The target is a YdhG-like domain-containing protein from Bacteroidota.

Target sequence: MAELKTKPENVDIKAFIDALPDEQRDDCNYLLKTMQKITGEKPEFWTGGMIGFGRYTYQGKTCSGEWFPLGFSPRKNYLSIYLLGYIDESDPLLTNLGKFKAGKGCLNIKRLSDIDKPVLEQIIKNNNKK

Starting nanobody, numbered sequentially along the chain: QVQLQESGGGLVQPGGSLRLSCTASESLNNILVMGWYRQISGKERELVARILLFTDITDYSDSVKGRFTITRDNTKNTVYLQMNSLKRGDTAVYYCNALRARRGNNEDIWGQGTQVTVSS

All structures and effects on binding described here are computed predictions, not laboratory measurements.

The first step makes two substitutions in the nanobody, I57V and R103K. Ile57, in CDR2, rests against the target's Pro21, Pro74 and Arg75, while Arg103, in CDR3, lies near the target's similarly charged Lys42. Computed binding goes down sharply, and the starting sequence remains the working design. Val57 no longer reaches Pro74, and Lys103 only grazes target residues 10 to 12. The shorter valine may underfill its site, though either substitution could be responsible.

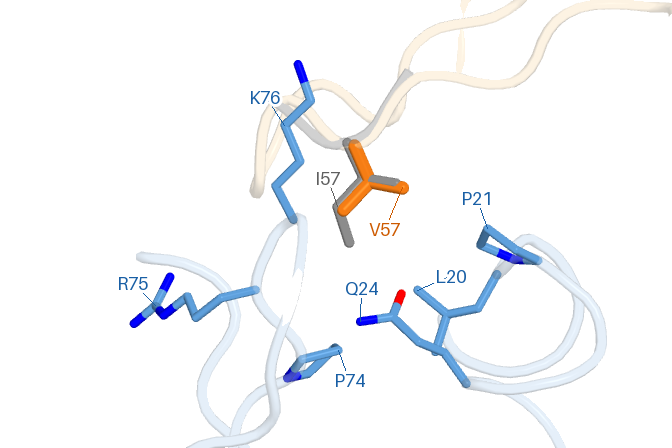
I57V near the target's Pro21, Pro74 and Arg75, with the old side chain gray, the new one orange and target residues blue. Dashes in these pictures mark polar contacts in a single prediction; the text follows the consensus of the predictions, so the two can differ.

Next come L52Y and T55Q, both in CDR2. Leu52 sits against the target's Ala19 and Leu20, and Thr55 against its Phe16. The modelled interface deteriorates severely, so the pair is dropped. The variant has no reliable placement on the target, perhaps because two larger side chains with polar ends suit this hydrophobic patch poorly.

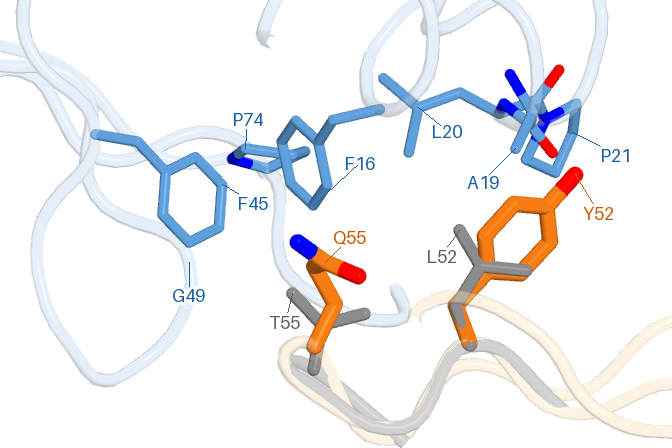
L52Y and T55Q, overlaid on the earlier pose, near the target's Phe16, Ala19 and Leu20.

F54E replaces a CDR2 ring that touches the target's Val11 and Phe45. This variant is expected to be a stronger binder and becomes the working design. Glu54 still meets Phe45 and adds a hydrogen bond to the backbone of the target's Gly48. Elsewhere, the binder's Leu52, Ile57 and Asp59 gain contact with Phe16, Leu20 and Pro21, respectively. The new bond and closer seating of CDR2 plausibly outweigh any repulsion from the target's nearby Glu9.

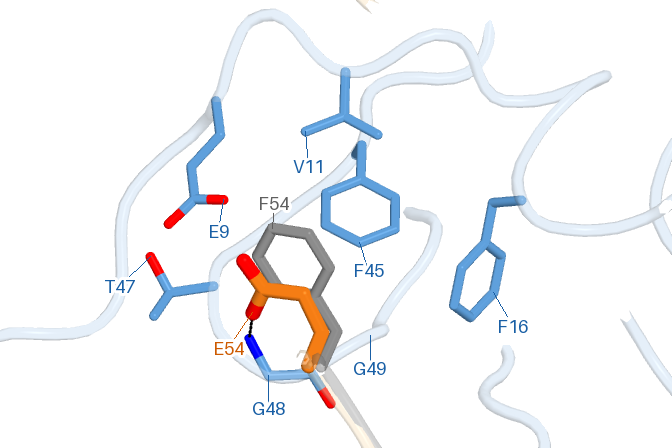
F54E beside the target's Glu9, Val11, Phe45 and Gly48.

T58W and R102S alter two peripheral residues. Thr58 in CDR2 only brushes the target's Pro21, and Arg102 in CDR3 skims its Asn10 and Asp12. Computed binding goes down steeply, and neither is kept. No dependable pose emerges, a result that such light original contacts do not explain.

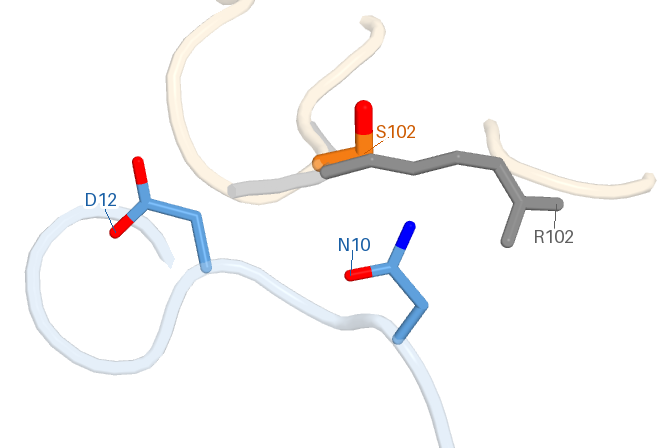
R102S near the target's Asn10 and Asp12.

The following step pairs E54V with N106A. Glu54 holds the hydrogen bond to the target's Gly48, and Asn106 in CDR3 makes one to its Asp12. The result is expected to be a much weaker binder and is set aside. Its position on the target is uncertain. Neither new side chain can form hydrogen bonds, a possible cause, but their effects cannot be separated.

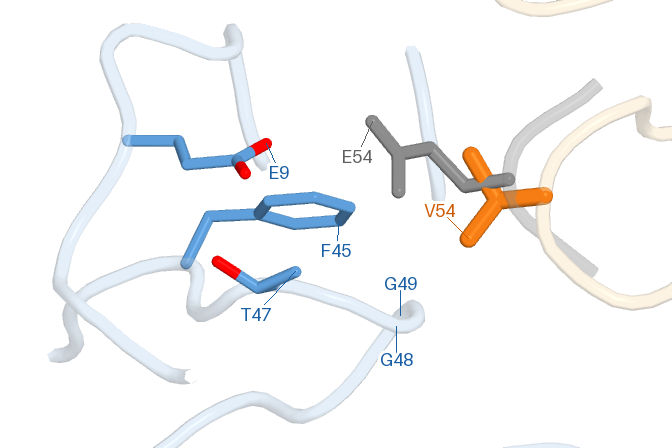
E54V near the target's Phe45 and Gly48.

With T55V and N106R, the residues replaced are the threonine against the target's Phe16 and the asparagine bonded to its Asp12. The modelled interface improves, and both enter the working design. Val55 stays on Phe16, the binder's Glu54 now also nestles against Gly48, and Arg106 finds no stable partner in this model. Exchanging a hydroxyl for a methyl group may suit the aromatic neighbor, though valine is not tested alone. The bond from Asn106 appears dispensable, which shifts suspicion for the previous result toward E54V.

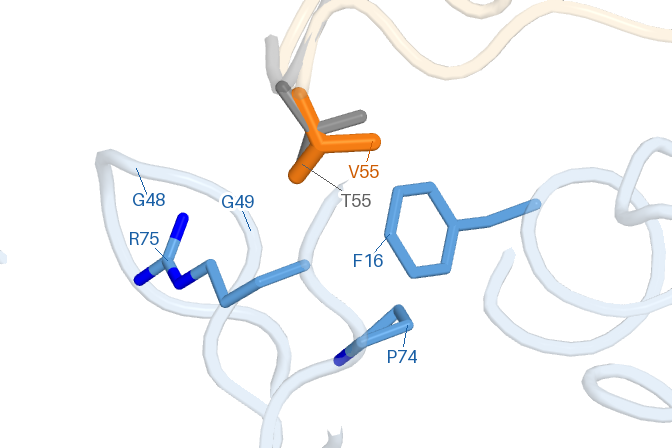
T55V beside the target's Phe16, Gly48 and Gly49.

R50P and I57S both fall in CDR2. Arg50 lies against the target's Ala19 and hydrogen-bonds to its backbone, with the target's positive Arg25 nearby. Ile57 spans Leu20, Pro21, Pro74 and Arg75 on the target. Computed binding goes down heavily, leaving the working design as it was. The model cannot settle on a pose. Proline cannot donate the hydrogen bond and serine offers little nonpolar surface, so both are plausible causes.

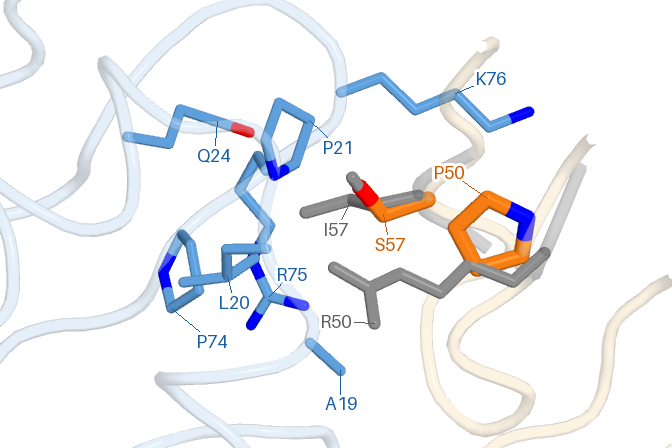
R50P and I57S, overlaid on the earlier pose, near the target's Ala19, Pro21 and Pro74.

Another step combines R50N with V55F, replacing the arginine bonded to the target's Ala19 and the valine on its Phe16. The modelled interface deteriorates greatly, and the variant is discarded. No trustworthy arrangement is found. Asparagine may be too short to reach the Ala19 backbone, and phenylalanine too bulky for the space beside Phe16.

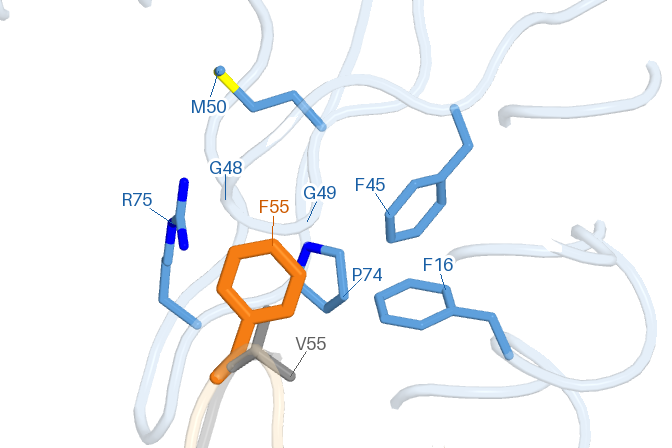
V55F, overlaid on the earlier pose, among the target's Phe16, Phe45 and Gly49.

D56A and R103S each remove a charge. Asp56 in CDR2 makes only glancing contact with the target's Lys76. Arg103, still near Lys42, now has a backbone hydrogen bond to the target's Asn10. Computed binding is essentially unchanged, and the working design stands. Ala56 has no lasting contact, while Ser103 keeps the backbone bond and adds another to Asn10. Neither original side chain seems essential.

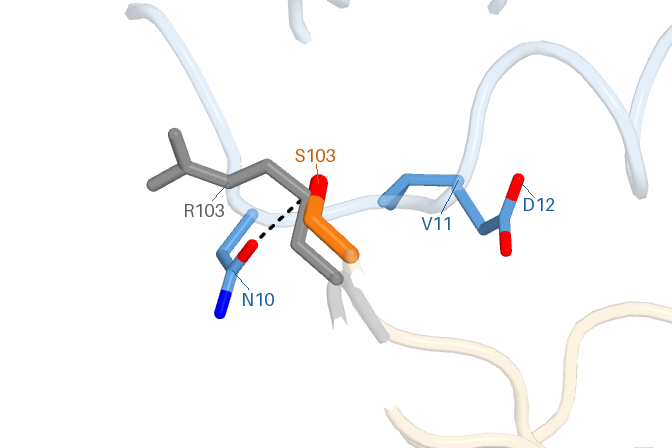
R103S beside the target's Asn10, Val11 and Asp12.

E54N comes together with A101N. Glu54 touches the target's Phe45 and bonds to Gly48, while Ala101 in CDR3 forms a backbone-to-backbone hydrogen bond with the target's Asp12. A far weaker binder is expected, so neither is adopted. Asn54 retains only Phe45, and Asn101 leans on Asp12 without the backbone bond. Losing an anchor in each loop probably accounts for the decline.

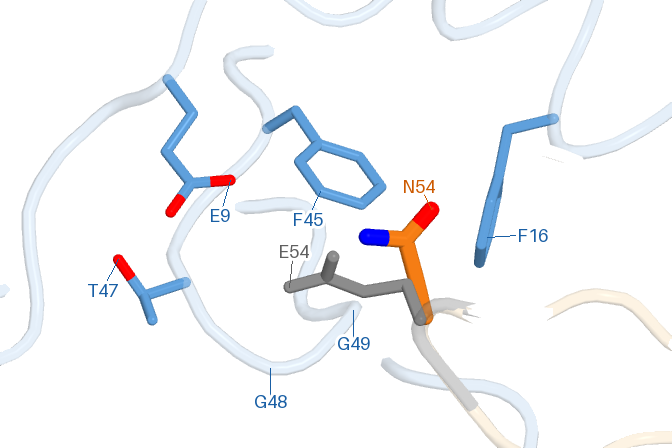
E54N near the target's Phe45 and Gly48.

L52F alone changes the leucine lying against the target's Phe16, Ala19 and Leu20. Computed binding goes down drastically, and leucine stays. The variant cannot be placed with confidence. Since phenylalanine is hydrophobic too, size or shape is the likely problem, which would also fit the earlier variant carrying Tyr52.

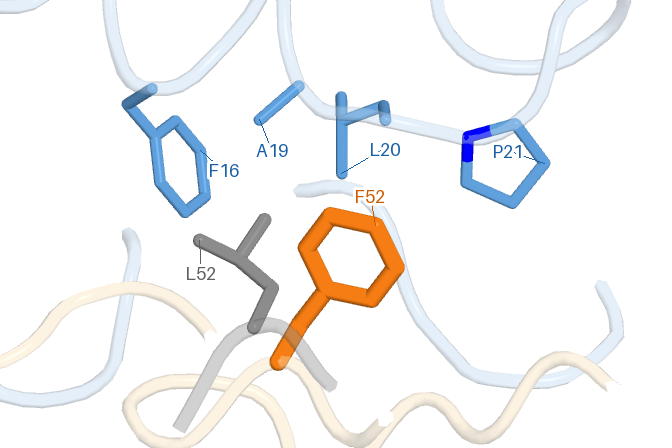
L52F beside the target's Phe16, Ala19 and Leu20.

R102L is also a single substitution, at the arginine skimming the target's Asn10 and Asp12. The modelled interface is about as good as before, and the change is not retained. Leu102 lightly touches target residues 10 to 12, and the binder's Arg103 loses its bond to Asn10. Apparently neither that bond nor the charge at position 102 matters much.

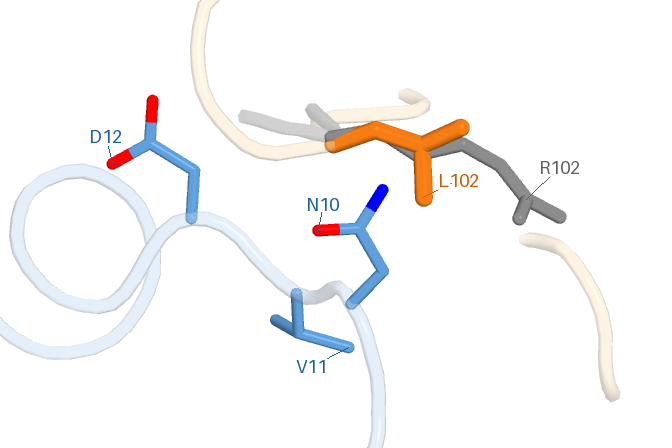
R102L near the target's Asn10, Val11 and Asp12.

L32D and R50I come next. Leu32 in CDR1 covers Ala15 and Phe16 on a target helix, and Arg50 bonds to Ala19 on the same helix. This pair is expected to make a much weaker binder and goes no further. The predicted pose is unreliable. Aspartate would put a charge against nonpolar residues, and isoleucine cannot supply the hydrogen bond, so either could be costly.

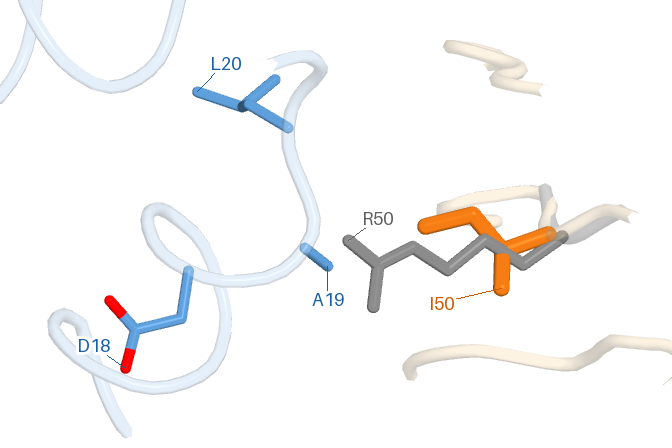
R50I, overlaid on the earlier pose, near the target's Asp18, Ala19 and Leu20.

R50K and L52V replace the arginine bonded to the target's Ala19 and the leucine against its Phe16, Ala19 and Leu20. Computed binding goes up, and the working design takes both. Lys50 preserves the hydrogen bond and is no longer close to the target's Arg25. Val52 keeps Phe16 and Ala19 but gives up Leu20. Less charge repulsion or an easier fit against the helix could explain the gain, and the credit cannot be divided.

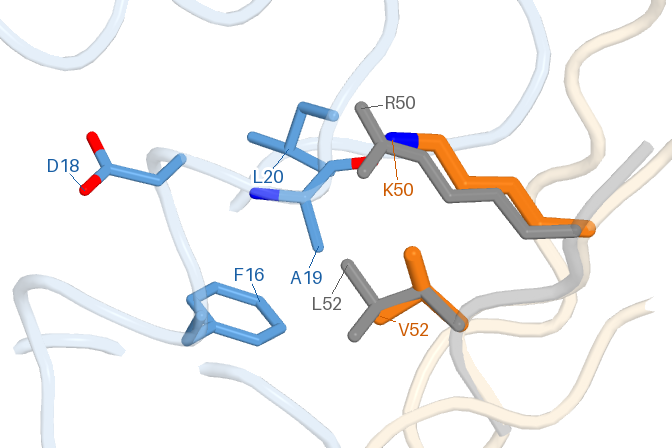
R50K and L52V beside the target's Phe16, Ala19 and Leu20.

The next pair is D59Y and A101I. Asp59 in CDR2 rests on the target's Pro21, and Ala101 shares its backbone bond with Asp12. The modelled interface deteriorates markedly, so both are left behind. Tyr59 makes no consistent contact, and Ile101 presses on Asp12 and Ala15 without the backbone bond. The binder's Arg103 loses its bond to Asn10, and Arg106 loses a salt bridge to Asp12 that it has formed in the working design. Added bulk at position 101 may displace CDR3, though Tyr59 could contribute.

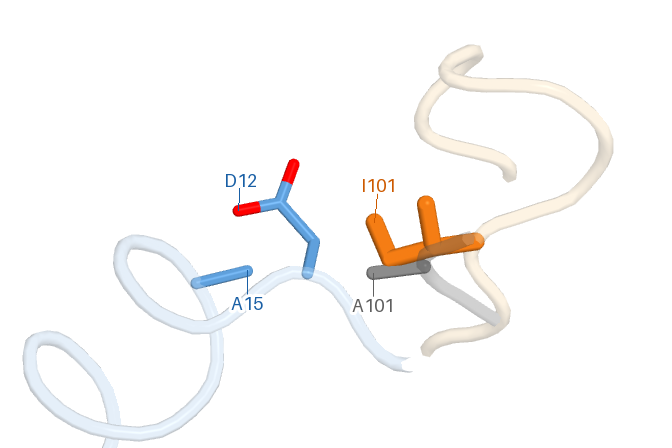
A101I beside the target's Asp12 and Ala15.

E54Q and I57A change the glutamate bonded to the target's Gly48 and the isoleucine spanning its Leu20, Pro21, Pro74 and Arg75. The variant is expected to be a weaker binder and is not kept. Gln54 preserves the packing and hydrogen bond, whereas Ala57 only grazes the target. In CDR3, Arg102 and Arg103 gain contact with Asn10, but Arg106 loses its salt bridge. Lost packing at position 57 is the likelier cause, consistent with the valine and serine variants.

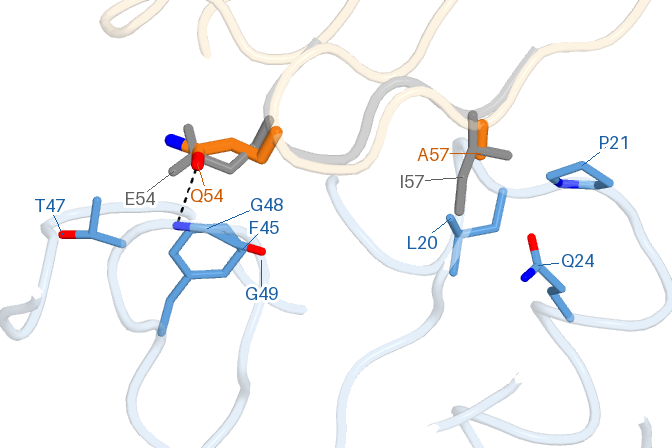
E54Q and I57A near the target's Leu20, Pro21, Phe45 and Gly48.

A101V and R102L affect neighbors in CDR3, the alanine bonded to the target's Asp12 and the arginine that brushes Asn10 and Asp12. Computed binding goes down, and the working design is unchanged. Val101 meets Asp12 and Ala15 but lacks the backbone bond, and Leu102 has no steady partner. The Arg103 hydrogen bond and Arg106 salt bridge also disappear. Because R102L alone was neutral in an earlier design, valine is the probable cause.

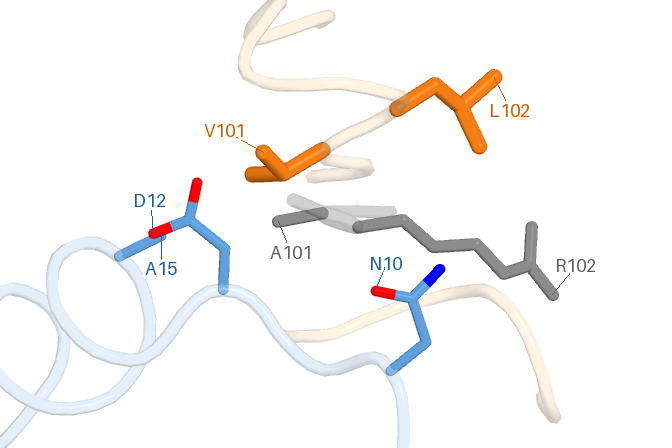
A101V and R102L near the target's Asn10, Asp12 and Ala15.

E54Y is paired with R106S. Glu54 contacts the target's Phe45 and Gly48, while Arg106 bridges to Asp12, touches Ala15 and lies near the positive Lys14. Computed binding holds roughly level, so the working design is retained. Tyr54 lies against Val11 and Phe45 without the Gly48 bond, and Ser106 makes no stable contact. The binder's Arg102 gains Asn10, while Ile57 loses Leu20. Aromatic packing and relief from like charges may offset the lost polar contacts.

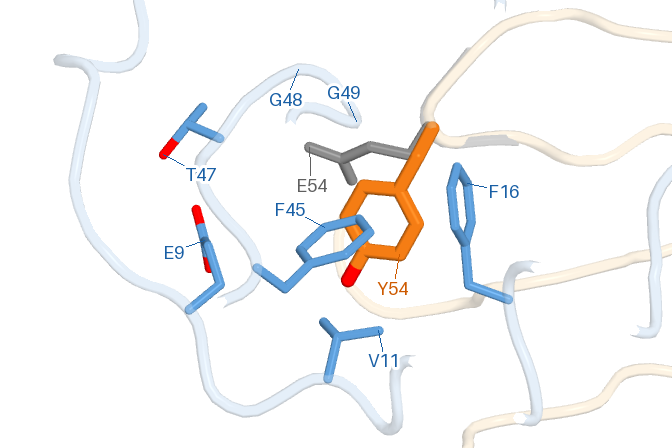
E54Y beside the target's Val11, Phe45 and Gly48.

The best design overall carries R50K, L52V, F54E, T55V and N106R. It is expected to be a much stronger binder than the starting nanobody, and its interface is modelled with confidence.

Final sequence: QVQLQESGGGLVQPGGSLRLSCTASESLNNILVMGWYRQISGKERELVAKIVLEVDITDYSDSVKGRFTITRDNTKNTVYLQMNSLKRGDTAVYYCNALRARRGNREDIWGQGTQVTVSS

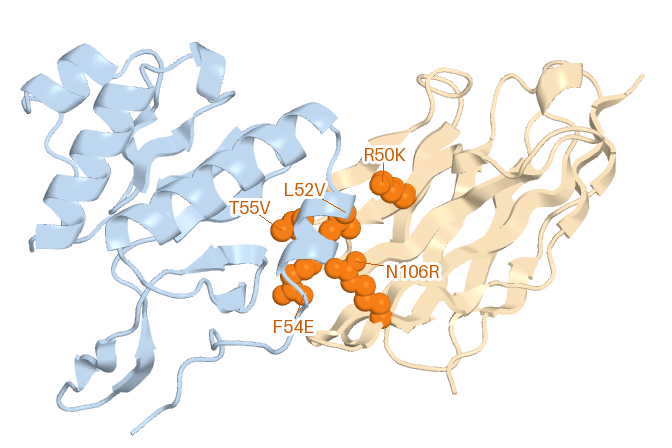
The final complex, with the target pale blue, the binder pale orange and the substituted side chains as orange spheres.

For this target, the predictions favor modestly sized hydrophobic side chains around its Ala15, Phe16 and Ala19, supplied by the binder's Leu32, Val52 and Val55. Ile57 should stay large enough to span the target's Leu20, Pro21, Pro74 and Arg75, with the binder's Asp59 also on Pro21. Position 50 suits a long hydrogen-bond donor, such as lysine, that reaches the Ala19 backbone. Position 54 does well with glutamate, which touches the target's Phe45 and bonds to Gly48, although tyrosine is tolerated alongside R106S.

In CDR3, the predictions favor a small Ala101, since every larger replacement loses the backbone bond to the target's Asp12. Arg106 adds a salt bridge there but appears replaceable, as do the binder's residues 56, 102 and 103. The clearest thing to avoid is an aromatic ring at position 52. Paired substitutions also argue, less directly, against charge at 32, bulk at 55 or 101, and shorter side chains at 57 or in place of the long donor at 50.